# Mutating a minibinder against an NTPase from Methanoregulaceae

Target NTPase: MDPAESGMNILITGAPGCGKTTLIENVARELAGVPLAGFVTREIRDAGERSGFALVSFCGRKGILAHVSMKSHWRVGKFGVDVPGFEAFLQELRLADARLVIIDEIGKMECLSPLFRMRVTEVLDGPWVLLATIALRGTPFIEVVKARRDVEVFLLDRRNQEKVAGDVTLKVRGALGITGRGS

Starting minibinder: SEAERAWDEARRAFLESYVAQEEAFDRGVEAGVHYDDIRLPNEEESRRLQRRVDEARRRYKAQ

Predicted structure:
Amino acid sequence: MDPAESGMNILITGAPGCGKTTLIENVARELAGVPLAGFVTREIRDAGERSGFALVSFCGRKGILAHVSMKSHWRVGKFGVDVPGFEAFLQELRLADARLVIIDEIGKMECLSPLFRMRVTEVLDGPWVLLATIALRGTPFIEVVKARRDVEVFLLDRRNQEKVAGDVTLKVRGALGITGRGS
Amino acid sequence: SEAERAWDEARRAFLESYVAQEEAFDRGVEAGVHYDDIRLPNEEESRRLQRRVDEARRRYKAQ
């Protein structure tokens, strides 16, 4: 009897390494068949140490967000951030046909891009279901997003991963009008 | 409701405290300032307002 809540915004926050990306990927797998857009990040490792971050969109585009060896005026910690490359990657995302948008992560590096901040706002205000990870702390934009009336924020830690994943999956299915088991 | 209005008022004040911060962040990024060196105005005020938002949200959600 509840009205559909199209355009629901779900944010997952937590300390680095708490499993946010794993949770997002698991939820995406359970929603196979739903028109998806957006991207996830992946660590780039060299000799076991994190050396950068790669981007993978749900339409198969790949890019590099940041790397320790990248020459850039934009830096976060030891990583040079390829803001122009990230913005080109963002322009290839196909939101118009999607029902679910996944963004991993609304974080310090991504928020260096004014285009990214604009696109996140468009998705938050738009008709899509948004499932995103968001940094625990970061830029002013990150704090503004978490303060929105129309977002639900889940704090993920090592002890509650299964409960949060279950709760999030149910909410996303409800917002999309999906009541059965995934196929 | 009174709790909902209080939450909305707290949110509005908090968001307003971030206007100058967003402008300063954008200027720093555009100028190529290292992320860790970007200085933002009103940080202490914004933290105080954040606590008020969190409290008001809890009260509204407890109804």

Every structure here, and every gain, loss or lack of change, is a computed estimate rather than a measurement.

## Y35E

What happens when Y35, in the binder's loop, becomes glutamate? The mutation is predicted to be harmful. The tyrosine forms a backbone hydrogen bond with the target's R75 and lies against its V76, K108 and T139. With glutamate, the binder cannot be placed reliably. A negative charge might seem to suit K108, but the ring's broad surface probably matters more.

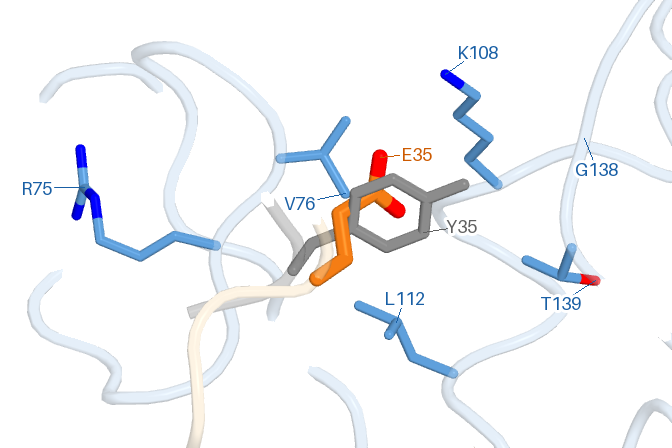
Y35E near the target's R75, V76, K108 and T139, with the old side chain in gray, the new one in orange and target residues in blue. Throughout, dashed lines are the polar contacts of just the one model drawn; the discussion ignores those that don't recur across predictions.

## D8A

Can alanine stand in for D8 in the binder's first helix? The calculation strongly disfavors it. The aspartate makes a salt bridge with the target's R149, which a methyl group cannot reproduce, and the modelled binding arrangement becomes uncertain. That charge pair is likely an important anchor.

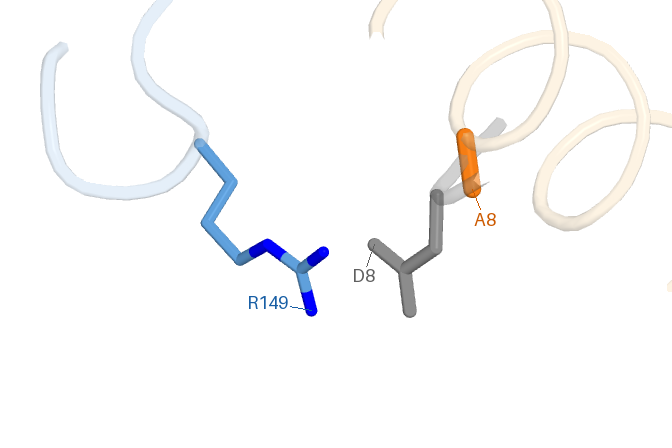
D8A beside the target's R149.

## Y60F

Does Y60, in the binder's second helix, need its hydroxyl? Changing it to phenylalanine is predicted to be harmless. Neither ring keeps a lasting contact with the target, so the interface has little to lose or gain. The starting sequence remains the best design so far.

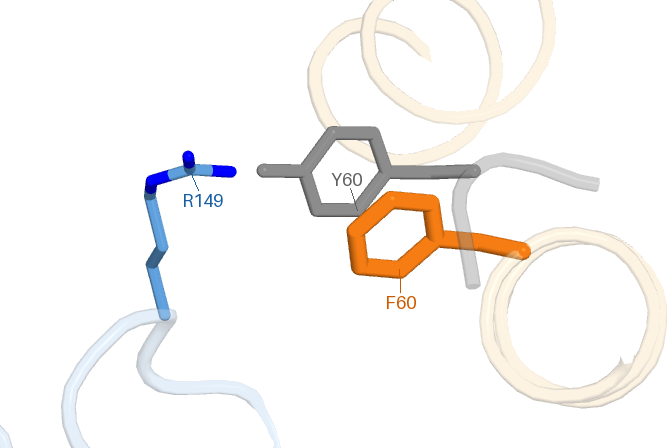
Y60F, shown with the target's R149.

## W7Q and H34D

What if W7 in the first helix becomes glutamine while H34 in the loop becomes aspartate? The predicted effect is negative. The tryptophan rests against the target's R149 and the histidine against its R75, and without them no dependable complex emerges. Flat rings often sit well against arginine, but this step cannot show which mutation is responsible, or whether both are.

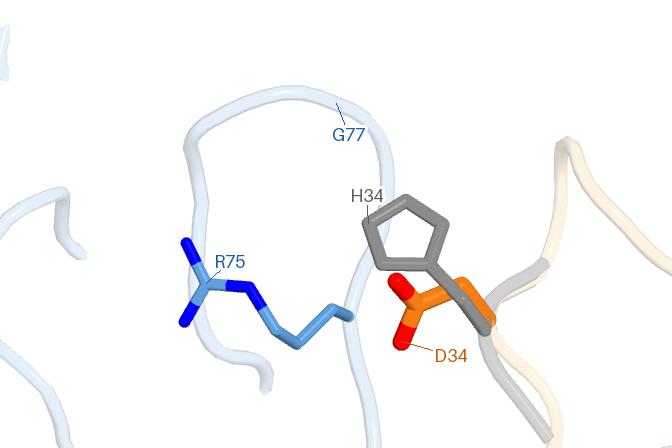
H34D with the target's R75 and G77.

## D37R

Does reversing the charge at the binder's loop position 37 matter? The predicted effect is neutral. Neither aspartate nor arginine engages the target consistently, which probably explains why so drastic a swap passes unnoticed. It is not carried forward.

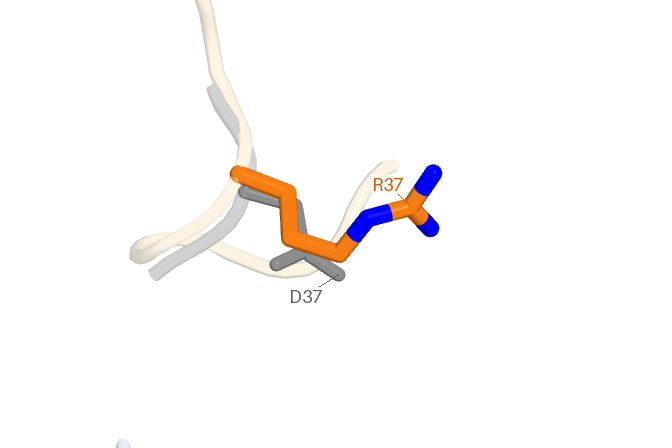
D37R, with no target residue close enough to be drawn.

## D36Q

How about replacing the neighboring D36 with glutamine? This step is predicted to weaken binding. The aspartate only grazes the target's G77, yet the mutant's position on the target is in doubt. So faint a contact does not explain the loss, though aspartate may help shape the loop.

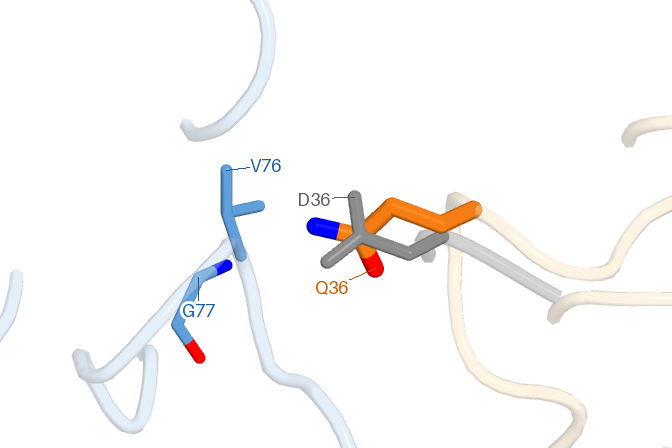
D36Q near the target's V76 and G77.

## L40Q

Can the binder's loop take a polar glutamine in place of L40? The modelled interaction gets weaker. Leucine sits against the target's P140, and the glutamine variant finds no trustworthy fit. Proline's ring is nonpolar, so an amide is plausibly a poorer partner than leucine's hydrocarbon.

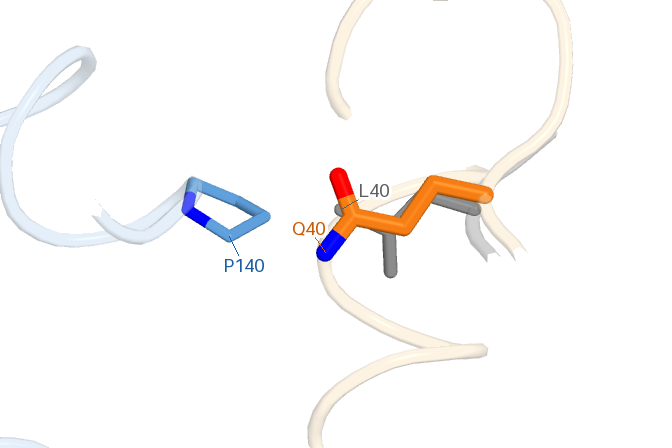
L40Q beside the target's P140.

## H34Q

What does glutamine do at loop position 34? The calculation is indifferent to it. Like histidine, it lies along the target's R75, and it adds a hydrogen bond to the backbone of the target's H73. A ring is evidently not required here, but a new hydrogen bond does not guarantee a gain. The starting design stays in place.

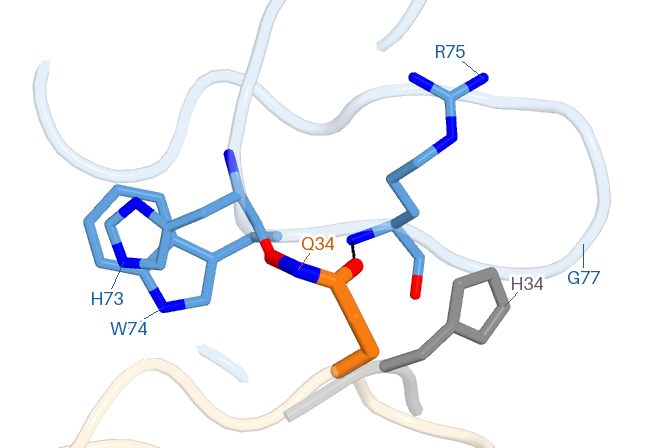
H34Q with the target's H73, W74, R75 and G77.

## R11K

Is lysine interchangeable with R11 in the first helix? The swap is predicted to be very harmful. The arginine presses against the target's R149 despite their like charges, whereas with lysine the model cannot settle on a placement. Flat guanidinium groups can stack and offer several hydrogen-bond donors. Lysine may keep the repulsion while giving up those advantages.

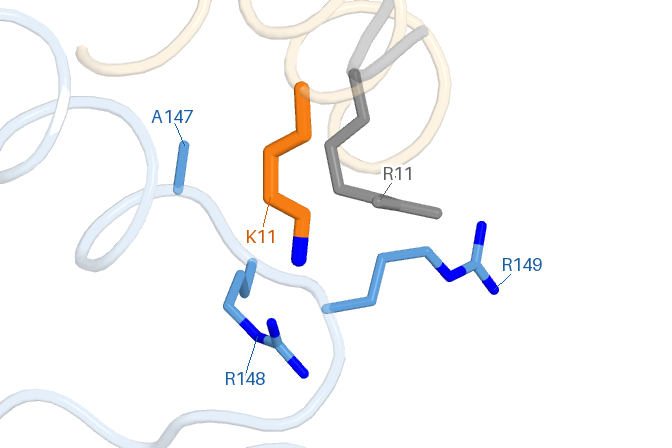
R11K near the target's A147, R148 and R149.

## V29L

What follows from enlarging V29, late in the first helix, to leucine? The mutation is disfavored by the calculation. Valine only brushes the target's W74 and L112, which might suggest room to fill, but leucine leaves the complex poorly defined. Crowding is possible, although the contacts do not establish a cause.

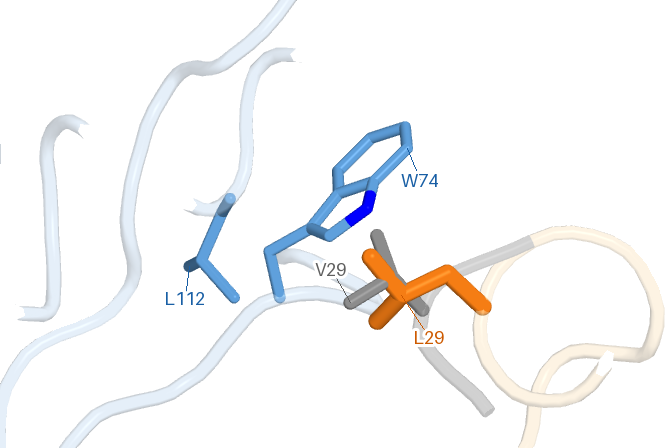
V29L with the target's W74 and L112.

## Q21N

Can Q21 in the first helix be shortened to asparagine? The predicted effect is negative. Glutamine meets the target's P140, while the asparagine variant has no reliable docking position. The shorter side chain may fail to reach the proline, and asparagine is also less suited to helices.

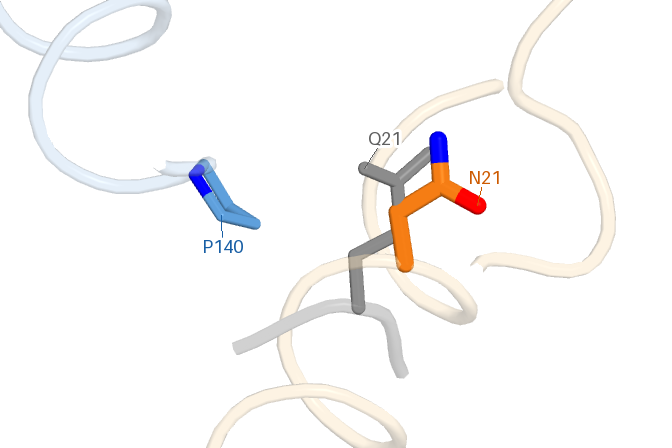
Q21N beside the target's P140.

## H34N

How does asparagine fare at loop position 34? It is predicted to strengthen binding greatly, and it becomes part of the best design so far. Asparagine keeps histidine's contact with the target's R75 and adds a hydrogen bond to the backbone of G77. Nearby, the backbones of the binder's V29 and E30 gain hydrogen bonds to the target's H73.

Glutamine has the same amide but reaches a different partner and brings no predicted benefit, so length seems decisive. The shorter amide may seat this whole stretch more snugly. Aspartate is similar in size but cannot donate a side-chain hydrogen bond, though its pairing with W7Q prevents a clean comparison.

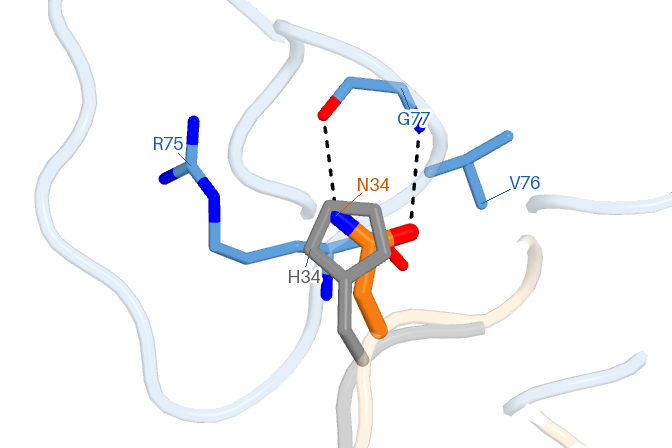
H34N with the target's R75, V76 and G77.

## E30T

With N34 in place, what if E30 in the first helix becomes threonine? The modelled interaction gets weaker, so glutamate stays. Position 30 loses its backbone hydrogen bond to the target's H73, and the binder's N34 loses its bond to G77. A new bond from the binder's V29 backbone to the target's W74 apparently does not compensate. Threonine branches close to the main chain and may shift the end of the helix.

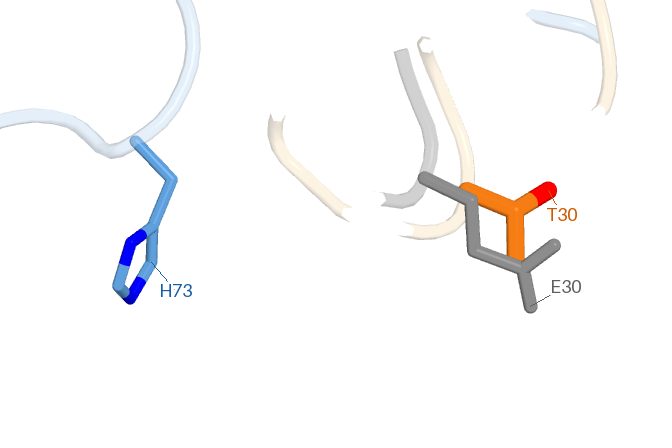
E30T beside the target's H73.

## E22Q

What comes of removing the charge from E22, in the first helix, by making it glutamine? The mutation is predicted to be helpful and joins N34 in the best design so far. Glutamate only skims the target's P140, F141 and V144, whereas glutamine hydrogen-bonds to the backbone of F141. A neutral amide is probably easier to accommodate beside these nonpolar residues, and it can donate a hydrogen bond as well as accept one. Elsewhere, the binder's F14 gains contact with the target's V144, and its Y18 loses contact with E143.

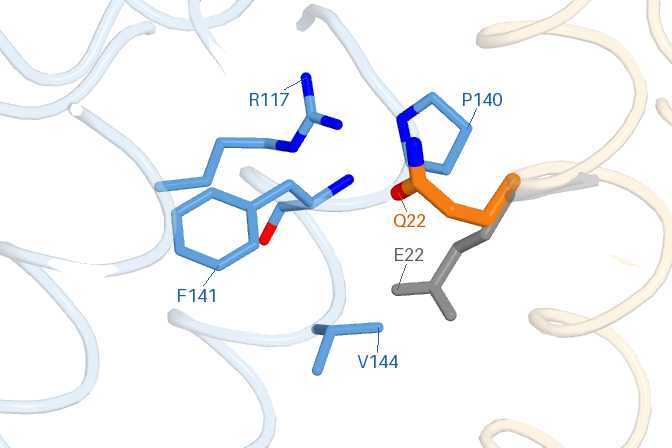
E22Q with the target's R117, P140, F141 and V144.

## W7F and Y18K

What if, in the first helix, W7 becomes phenylalanine and Y18 becomes lysine? The pair is favored by the calculation and is carried forward. Phenylalanine keeps a ring against the target's R149, as tryptophan does. Lysine retains tyrosine's contacts with the target's P140 and V144 and also reaches E143, while the binder's F14 gives up its contact with V144. Lysine's hydrocarbon stem may cover the nonpolar surface while its charge complements E143, although no salt bridge is seen. Neither mutation is tested alone, so the credit cannot be divided.

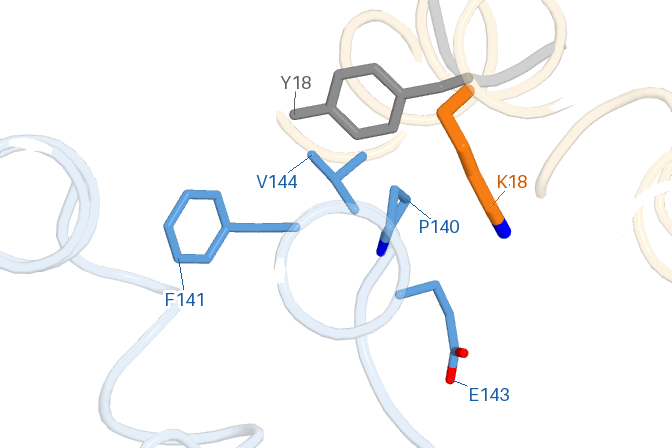
Y18K with the target's P140, F141, E143 and V144.

## What this target wants from a binder

The best design overall carries W7F, Y18K, E22Q and H34N. The calculation strongly favors it over the start and models its interface with confidence.

Final minibinder: SEAERAFDEARRAFLESKVAQQEAFDRGVEAGVNYDDIRLPNEEESRRLQRRVDEARRRYKAQ

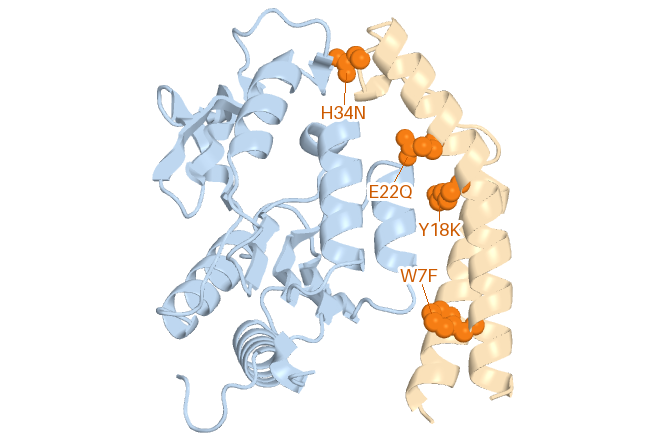
The whole final complex, with the target in pale blue, the binder in pale orange and the side chains that differ from the start as orange spheres.

Around the target's R149, the predictions favor aspartate at binder position 8 and arginine at 11, which in the final model also hydrogen-bonds to the backbone of the target's A147. The binder's E4 adds a salt bridge to R149. An aromatic ring at 7 appears suitable, though it changes only alongside other mutations.

On the target's surface from T139 to A147, the predictions favor nonpolar cover from the binder's L40, the reach of its Q21 and a neutral amide at 22. The binder's F14, L15, K18 and F25 also lie here, while its D26 pairs with the target's R117 and its R57 bonds to the backbone of K146 and R148. These roles are modelled but not individually tested.

Along the target's H73 to G77, the predictions favor a short amide at binder position 34, the source of the one large gain, with tyrosine at 35 and with V29, E30 and D36 left as they are.

The calculations argue against removing the charge at 8, putting polar residues in place of Y35 or L40, and trusting seemingly conservative swaps such as R11K, Q21N and V29L. Binder positions 37 and 60, which hold no lasting contact with the target, tolerate the changes tried but offer no predicted gain.